Fitting a helical minibinder to ribosomal protein uS8

A site made mostly of loops poses a mixed chemical problem. Exposed backbone groups need hydrogen-bond partners when water is displaced, while nearby proline and aromatic rings present nonpolar surface. The site here belonged to small ribosomal subunit protein uS8 from Methanococcus maripaludis, and its partner was a 75-residue minibinder. All structures and effects on binding were a model's predictions, presumably reasonable but not measured.

Target sequence: MSLMDPLANALNHVSNCESVGKNVAYLKPASKLIGRVLNVMQDQGYIGNFEYIEDGKAGVYKVDLIGQINKCGAVKPRYAVKNHDFEKFEKRYLPAKGFGLLIVSTPKGLMTHDEARNAGVGGRLISYIY

Starting binder: GKEEERQRKLAEIKESSEIIGKIYKKAERRVNRIRAANPKLSKEDKKRIALAQATMERAKKILRANKRKVKALLA

Structure prediction before any mutation:
């Protein structure tokens, strides 16, 4: 277990903010990986807009919450998964088939597990959202 | 054996249904809260209600499917 994992911390904070009904989450420190995960979440309709705010350090993401997230978190360890093996991880992390998504790091970039499956690529599991 | 596998499948469906049921109720509470807070719904309020209602519909479909799976396993 990592003593510090900024992605895990950021996603846990988003999940907690959604659970109490907040409209905004502030995620620090920002990182390129966190930003790419937020991009996928936004594209899939789980969050609203987000913006980077300079703070003299790594920066902060201000994330608009829209009540669409019931739970999200980082996948640890970042399992390497072949393009035909996503189903067992869907069952492990998601509450039902077709509900929620996994974010996968692939040679073609971060994408959902459905996108990775359709593209015929595997990758490393990064996070889950449902 | 076969009985152990059947019980494992039933437990998985029960866990799924419990989580999905909580998701349904949370979305329902969100709709109720938005309506109670403002008698005249803003454009943003209507959008948030529509999103929550879509979640409720997805959850309801899954719960119905889970009931059918349980019925089949108990037959």

On the binder's first helix, S16 and R30 hydrogen-bonded to the target backbone at P95 and G67, respectively, while I19, I20 and I23 together covered target N70, P95, A96, F99 and Y130. On the second helix, L51 met target Q68, and R58 and I62 lay against target F99.

Every mutation below was in the binder. Each mutant was compared with the working design, the best so far, and its mutations were kept only where stated.

E44A made no appreciable difference in silico. Neither glutamate nor alanine at this second-helix position had a steady partner, and new hydrogen bonds from binder T55 and R58 to target Q68 and G98 brought no evident benefit.

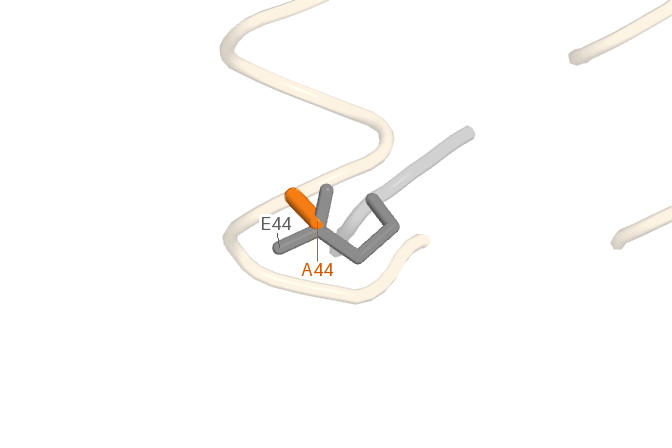
E44A, with the old side chain gray and the new one orange; target residues, blue in close-ups, are too distant to appear here. Throughout, dashed lines are the polar contacts of just the one model drawn; the text follows the consensus of the predictions, so the two can differ.

R30L outperformed the starting binder in silico and became the working design. Leucine gave up the backbone hydrogen bond to target G67 but still rested against that residue, while binder T55 gained contact with target F99. Perhaps that bond had not repaid the cost of confining a long, charged arginine.

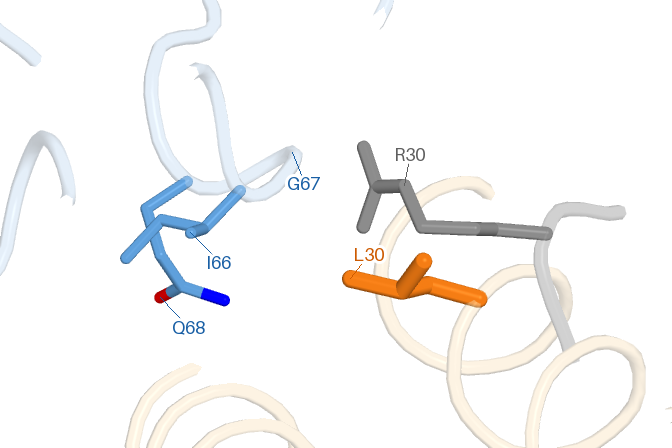
R30L beside target I66, G67 and Q68.

E12K/S16L/L51H scored far below the working design. Binder L16 still touched target P95 but lacked the hydroxyl to bond to its backbone. Binder H51 added hydrogen bonds to target Q44 and Q68, yet binder I19, I20 and L30 all lost contacts, suggesting a poorer seating of the first helix. Binder position 12 stayed outside the interface.

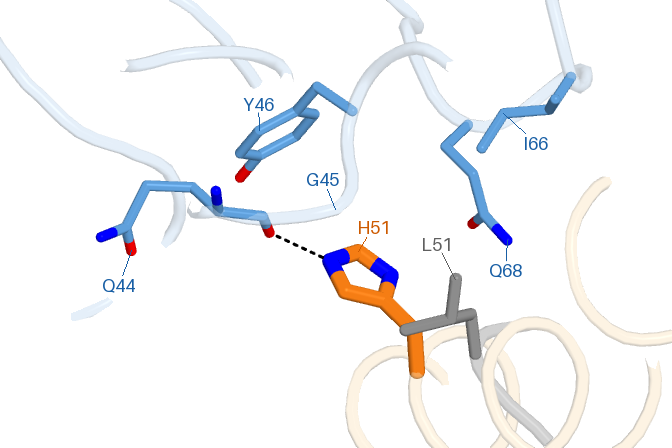
L51H among target Q44, G45, Y46, I66 and Q68.

E4A/D45N/K47R/R58K was computed to be favorable, and all four mutations were kept. Binder K58 retained contact with target F99 and added a hydrogen bond to the neighboring G98 backbone, while binder T55 bonded to target Q68. Binder R47 grazed target G45 and I66, and the other two sites had no steady partners. The new bonds may have helped, but no single mutation could be credited.

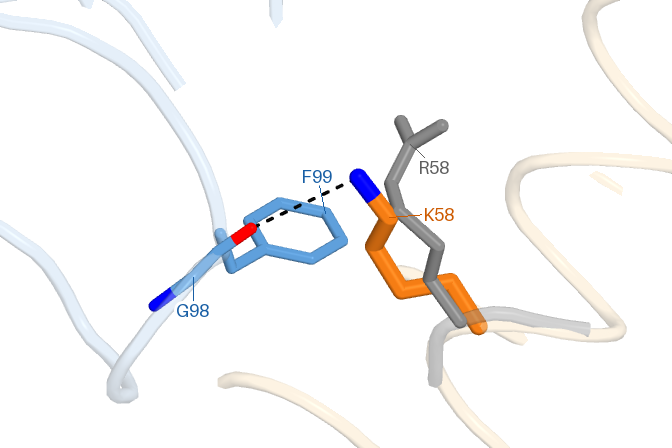
R58K next to target G98 and F99.

For S16L/I20L/R48W, the predicted effect was strongly negative. The hydrogen bond to target P95 disappeared again, and binder L20 reached only target F99. Binder W48 stayed against target I66 and added a backbone hydrogen bond with target Q68, which lost its contact with binder L51. Changes on either helix could have been responsible.

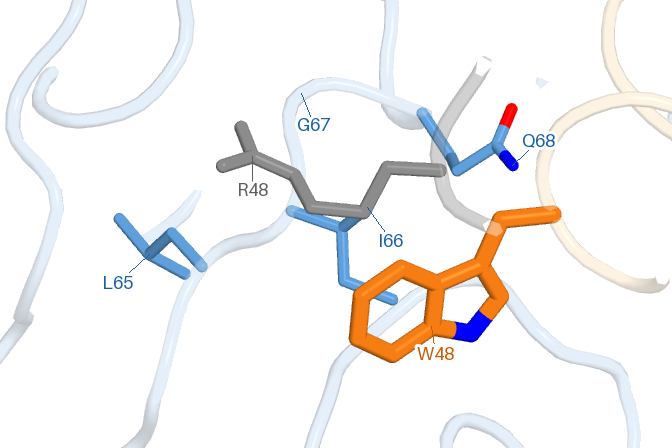
R48W alongside target L65, I66, G67 and Q68.

I19M/K26Y/I62G underperformed badly in silico. The original binder residues had, respectively, touched target P95, bonded to the target I69 backbone, and covered target A96 and F99. The mutant could not be placed reliably, so its contacts were unknown. Glycine removes a side chain and tends to destabilize helices, making I62G one plausible cause.

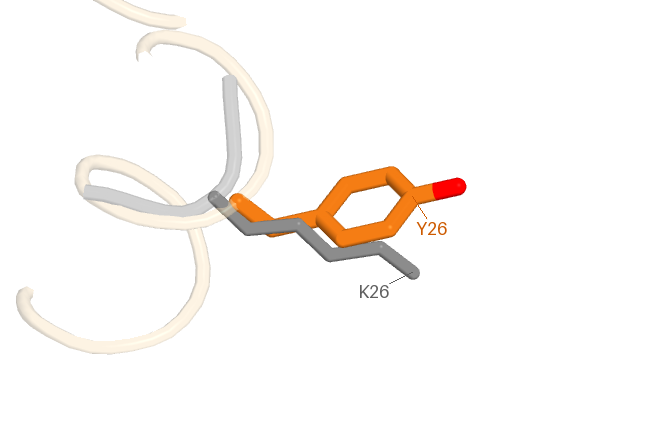
K26Y, with the old binder laid onto the new pose and no target residue near enough to draw.

I20M/K43A/R47Y/A50R scored level with the working design. Flexible, nonpolar methionine preserved isoleucine's contacts with target P95, A96 and F99, which probably explained its tolerance. Binder Y47 only brushed target G45, and binder positions 43 and 50 remained unengaged.

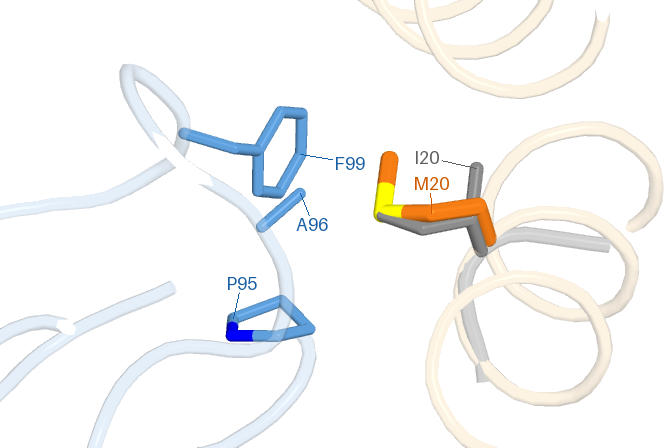
I20M facing target P95, A96 and F99.

I19L/T55L/I62V was computed to be highly unfavorable. Binder L19 still met target P95, but L55 could not reproduce threonine's hydrogen bond to target Q68, and the shorter valine lost target F99. Binder S16 also lost its backbone bond. Modest substitutions apparently combined to disturb both helices.

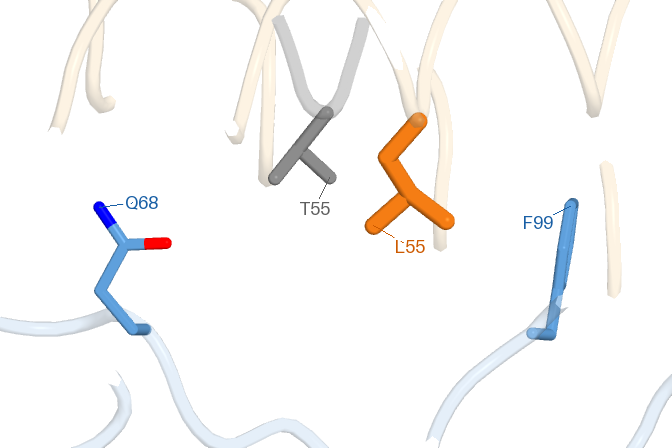
T55L with target Q68 and F99.

The predicted effect of P39K was neutral. This binder loop position made no lasting target contact as either proline or lysine.

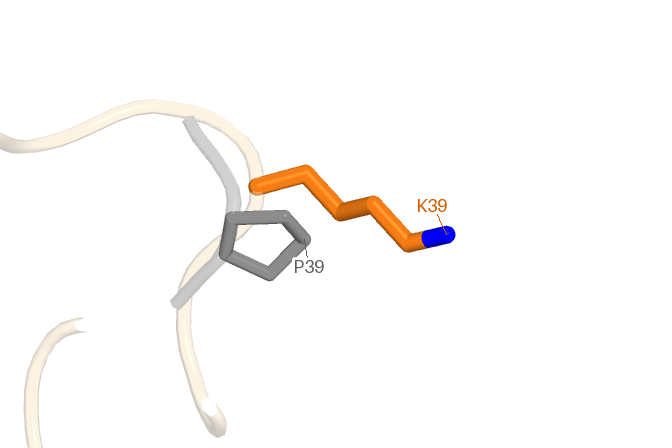
P39K, with no target residue close enough to show.

E12D/I23V/R48M scored below the working design. Binder V23 kept target N70 and F99 but fell short of Y130, which binder I19 now touched. Binder M48 still met target I66, D12 had no partner, and the bond from binder T55 to target Q68 vanished. Reduced coverage of the aromatic rings may have contributed.

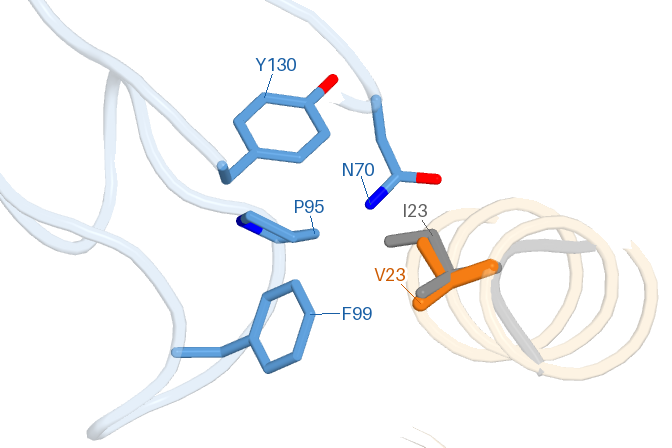
I23V near target N70, P95, F99 and Y130.

P39K/N45D/R47Y slightly underperformed in silico. Tyrosine skimmed target G45 and I66 much as arginine had, and the other sites stayed out of contact. Binder T55 lost its bond to target Q68, though contacts at the mutated positions offered no explanation.

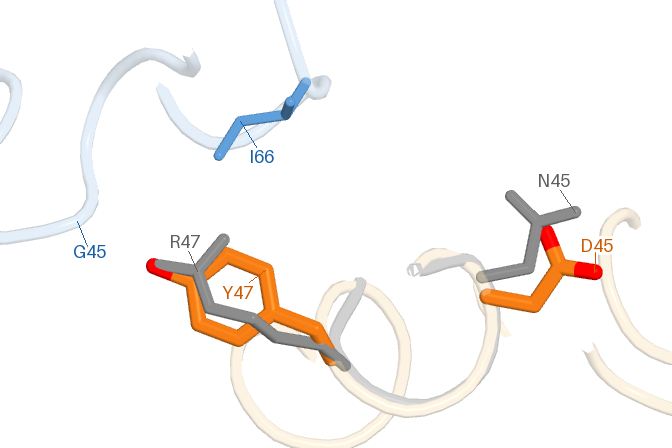
R47Y and N45D with target G45 and I66.

A27H/P39K/A65E left the prediction essentially unchanged. Histidine extended from the first helix to make glancing contact with target G67, Q68 and N70, apparently too little to matter. The other two residues had no steady partners.

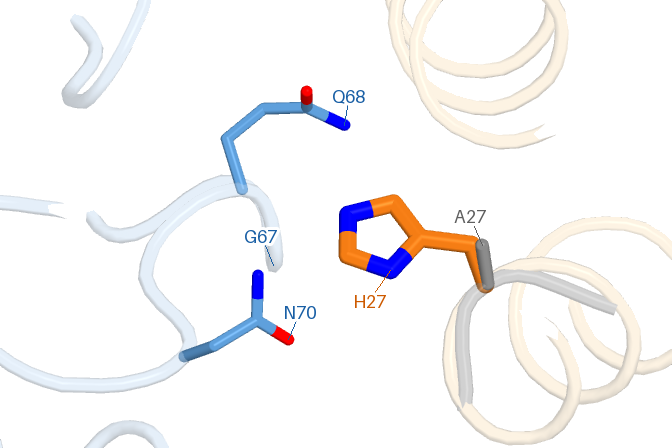
A27H beside target G67, Q68 and N70.

L30N was computed to be neutral. Asparagine exchanged leucine's contact with target G67 for a hydrogen bond to the target I66 backbone. Since polar and nonpolar residues served about equally, the earlier gain here probably came from removing arginine's length or charge.

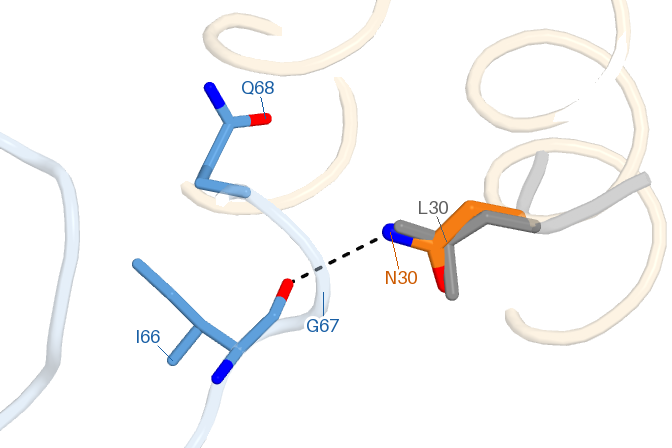
L30N alongside target I66, G67 and Q68.

The predicted effect of S16V/I23Y/L51Y was negative. Binder Y23 added contact with target P95, but valine could not hydrogen-bond to that proline's backbone. Binder Y51 left target Q68 for D43, Q44 and G45. Binder I19, L30 and K58 lost contacts, so the larger rings may have gained ground at other residues' expense.

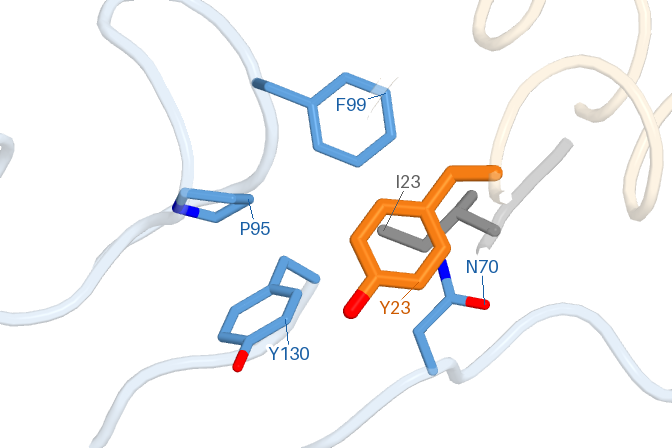
I23Y among target N70, P95, F99 and Y130.

S16V/I20M/L51N/A52Q scored far below the working design. Binder Q52 formed hydrogen bonds to target G67 and Q68, but the bond to target P95 was gone, methionine missed target A96, and asparagine scarcely reached target Q68. Binder I23, R48 and T55 also lost contacts. The added polar bonds seemingly could not offset a looser fit.

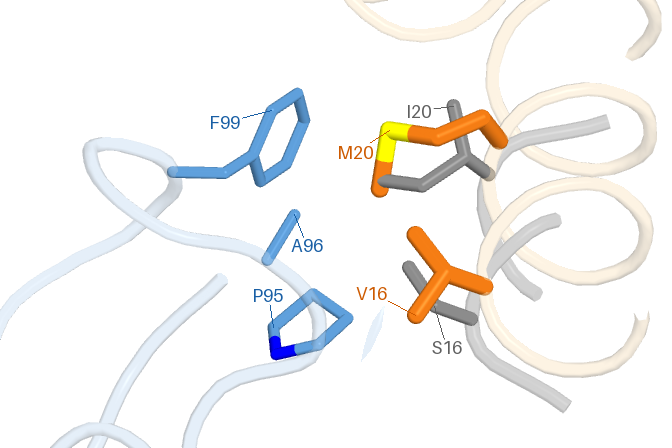
I20M and S16V facing target P95, A96 and F99.

L51H/A52T/K58N underperformed by a wide margin in silico. Histidine and threonine both hydrogen-bonded to target Q68, while binder T55 stopped doing so. Binder N58 kept the bond to target G98 but no longer reached target F99. Competition for the glutamine and reduced cover over the ring were both plausible costs.

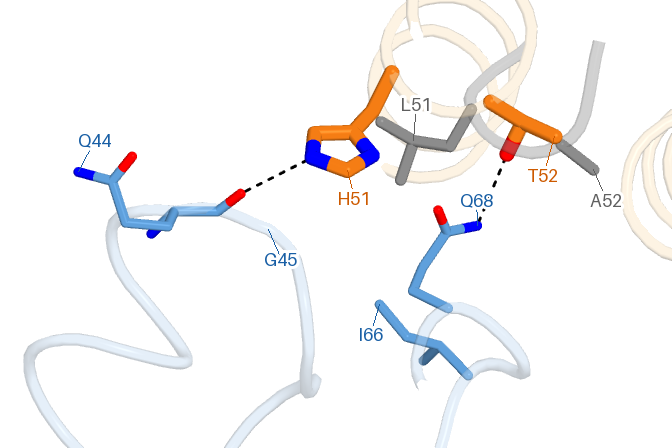
L51H and A52T near target Q44, G45, I66 and Q68.

R48W alone was computed to be unfavorable. Binder W48 kept contact with target I66 and gained a backbone hydrogen bond with target Q68, but binder L51 and T55 both lost hold of that glutamine. The bulky ring probably disturbed how the second helix sat on this loop.

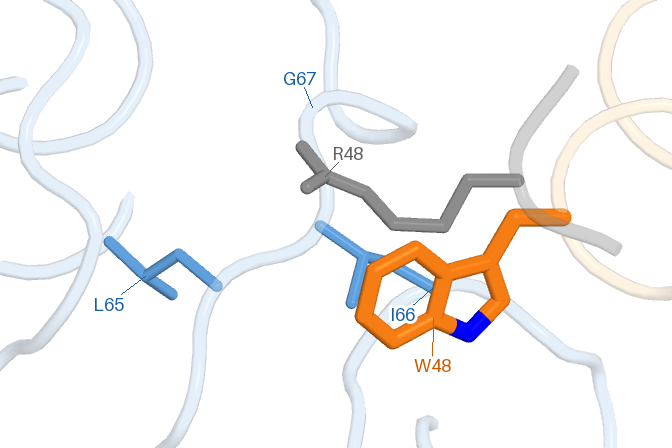
R48W beside target L65, I66 and G67.

I20L/L41P/E44A scored slightly above the working design and replaced it. Binder L20 kept target P95 and F99 while giving up A96. Neither P41, in the binder's loop, nor A44 engaged the target, so the contacts did not explain the small gain.

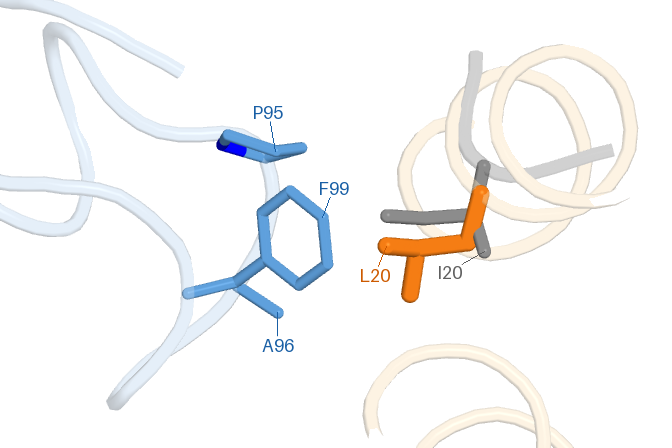
I20L with target P95, A96 and F99.

That mutant was the best design overall, carrying E4A/I20L/R30L/L41P/E44A/D45N/K47R/R58K. It far outperformed the starting binder in silico, and its interface was predicted with confidence.

Final binder: GKEAERQRKLAEIKESSEILGKIYKKAERLVNRIRAANPKPSKANKRRIALAQATMEKAKKILRANKRKVKALLA

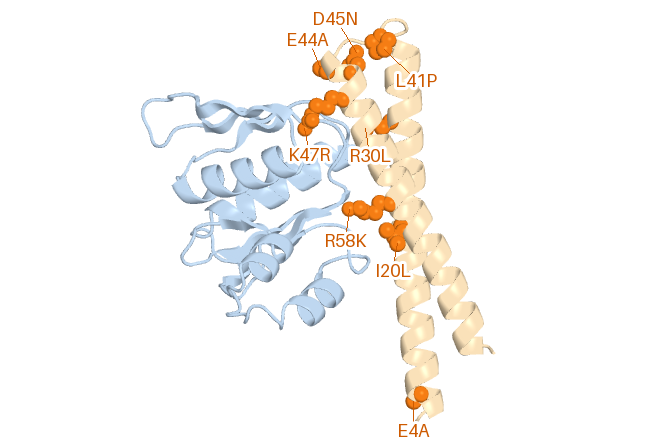
The final complex, with the target pale blue, the binder pale orange and side chains that differ from the start as orange spheres.

The predictions favored a binder that covered target P95, A96, F99 and Y130 with medium-sized nonpolar side chains, here I19, L20, I23 and I62. Around these, they favored a small hydrogen-bond donor, binder S16, for the target P95 backbone, along with binder K26 for the target I69 backbone and the long side chain of binder K58 against target F99. Binder L51 and T55 supplied nonpolar contact and a hydroxyl to target Q68, and binder R48 held target I66. At binder position 30, a smaller, uncharged residue was preferred to arginine.

The clearest thing to avoid was tryptophan at binder position 48, which was unfavorable on its own. Replacing binder S16 or L51, shortening I23 or I62, or removing the T55 hydroxyl always accompanied poorer predictions, though only in combined mutants. Overall, the predictions favored preserving this close fit over adding hydrogen bonds at its expense.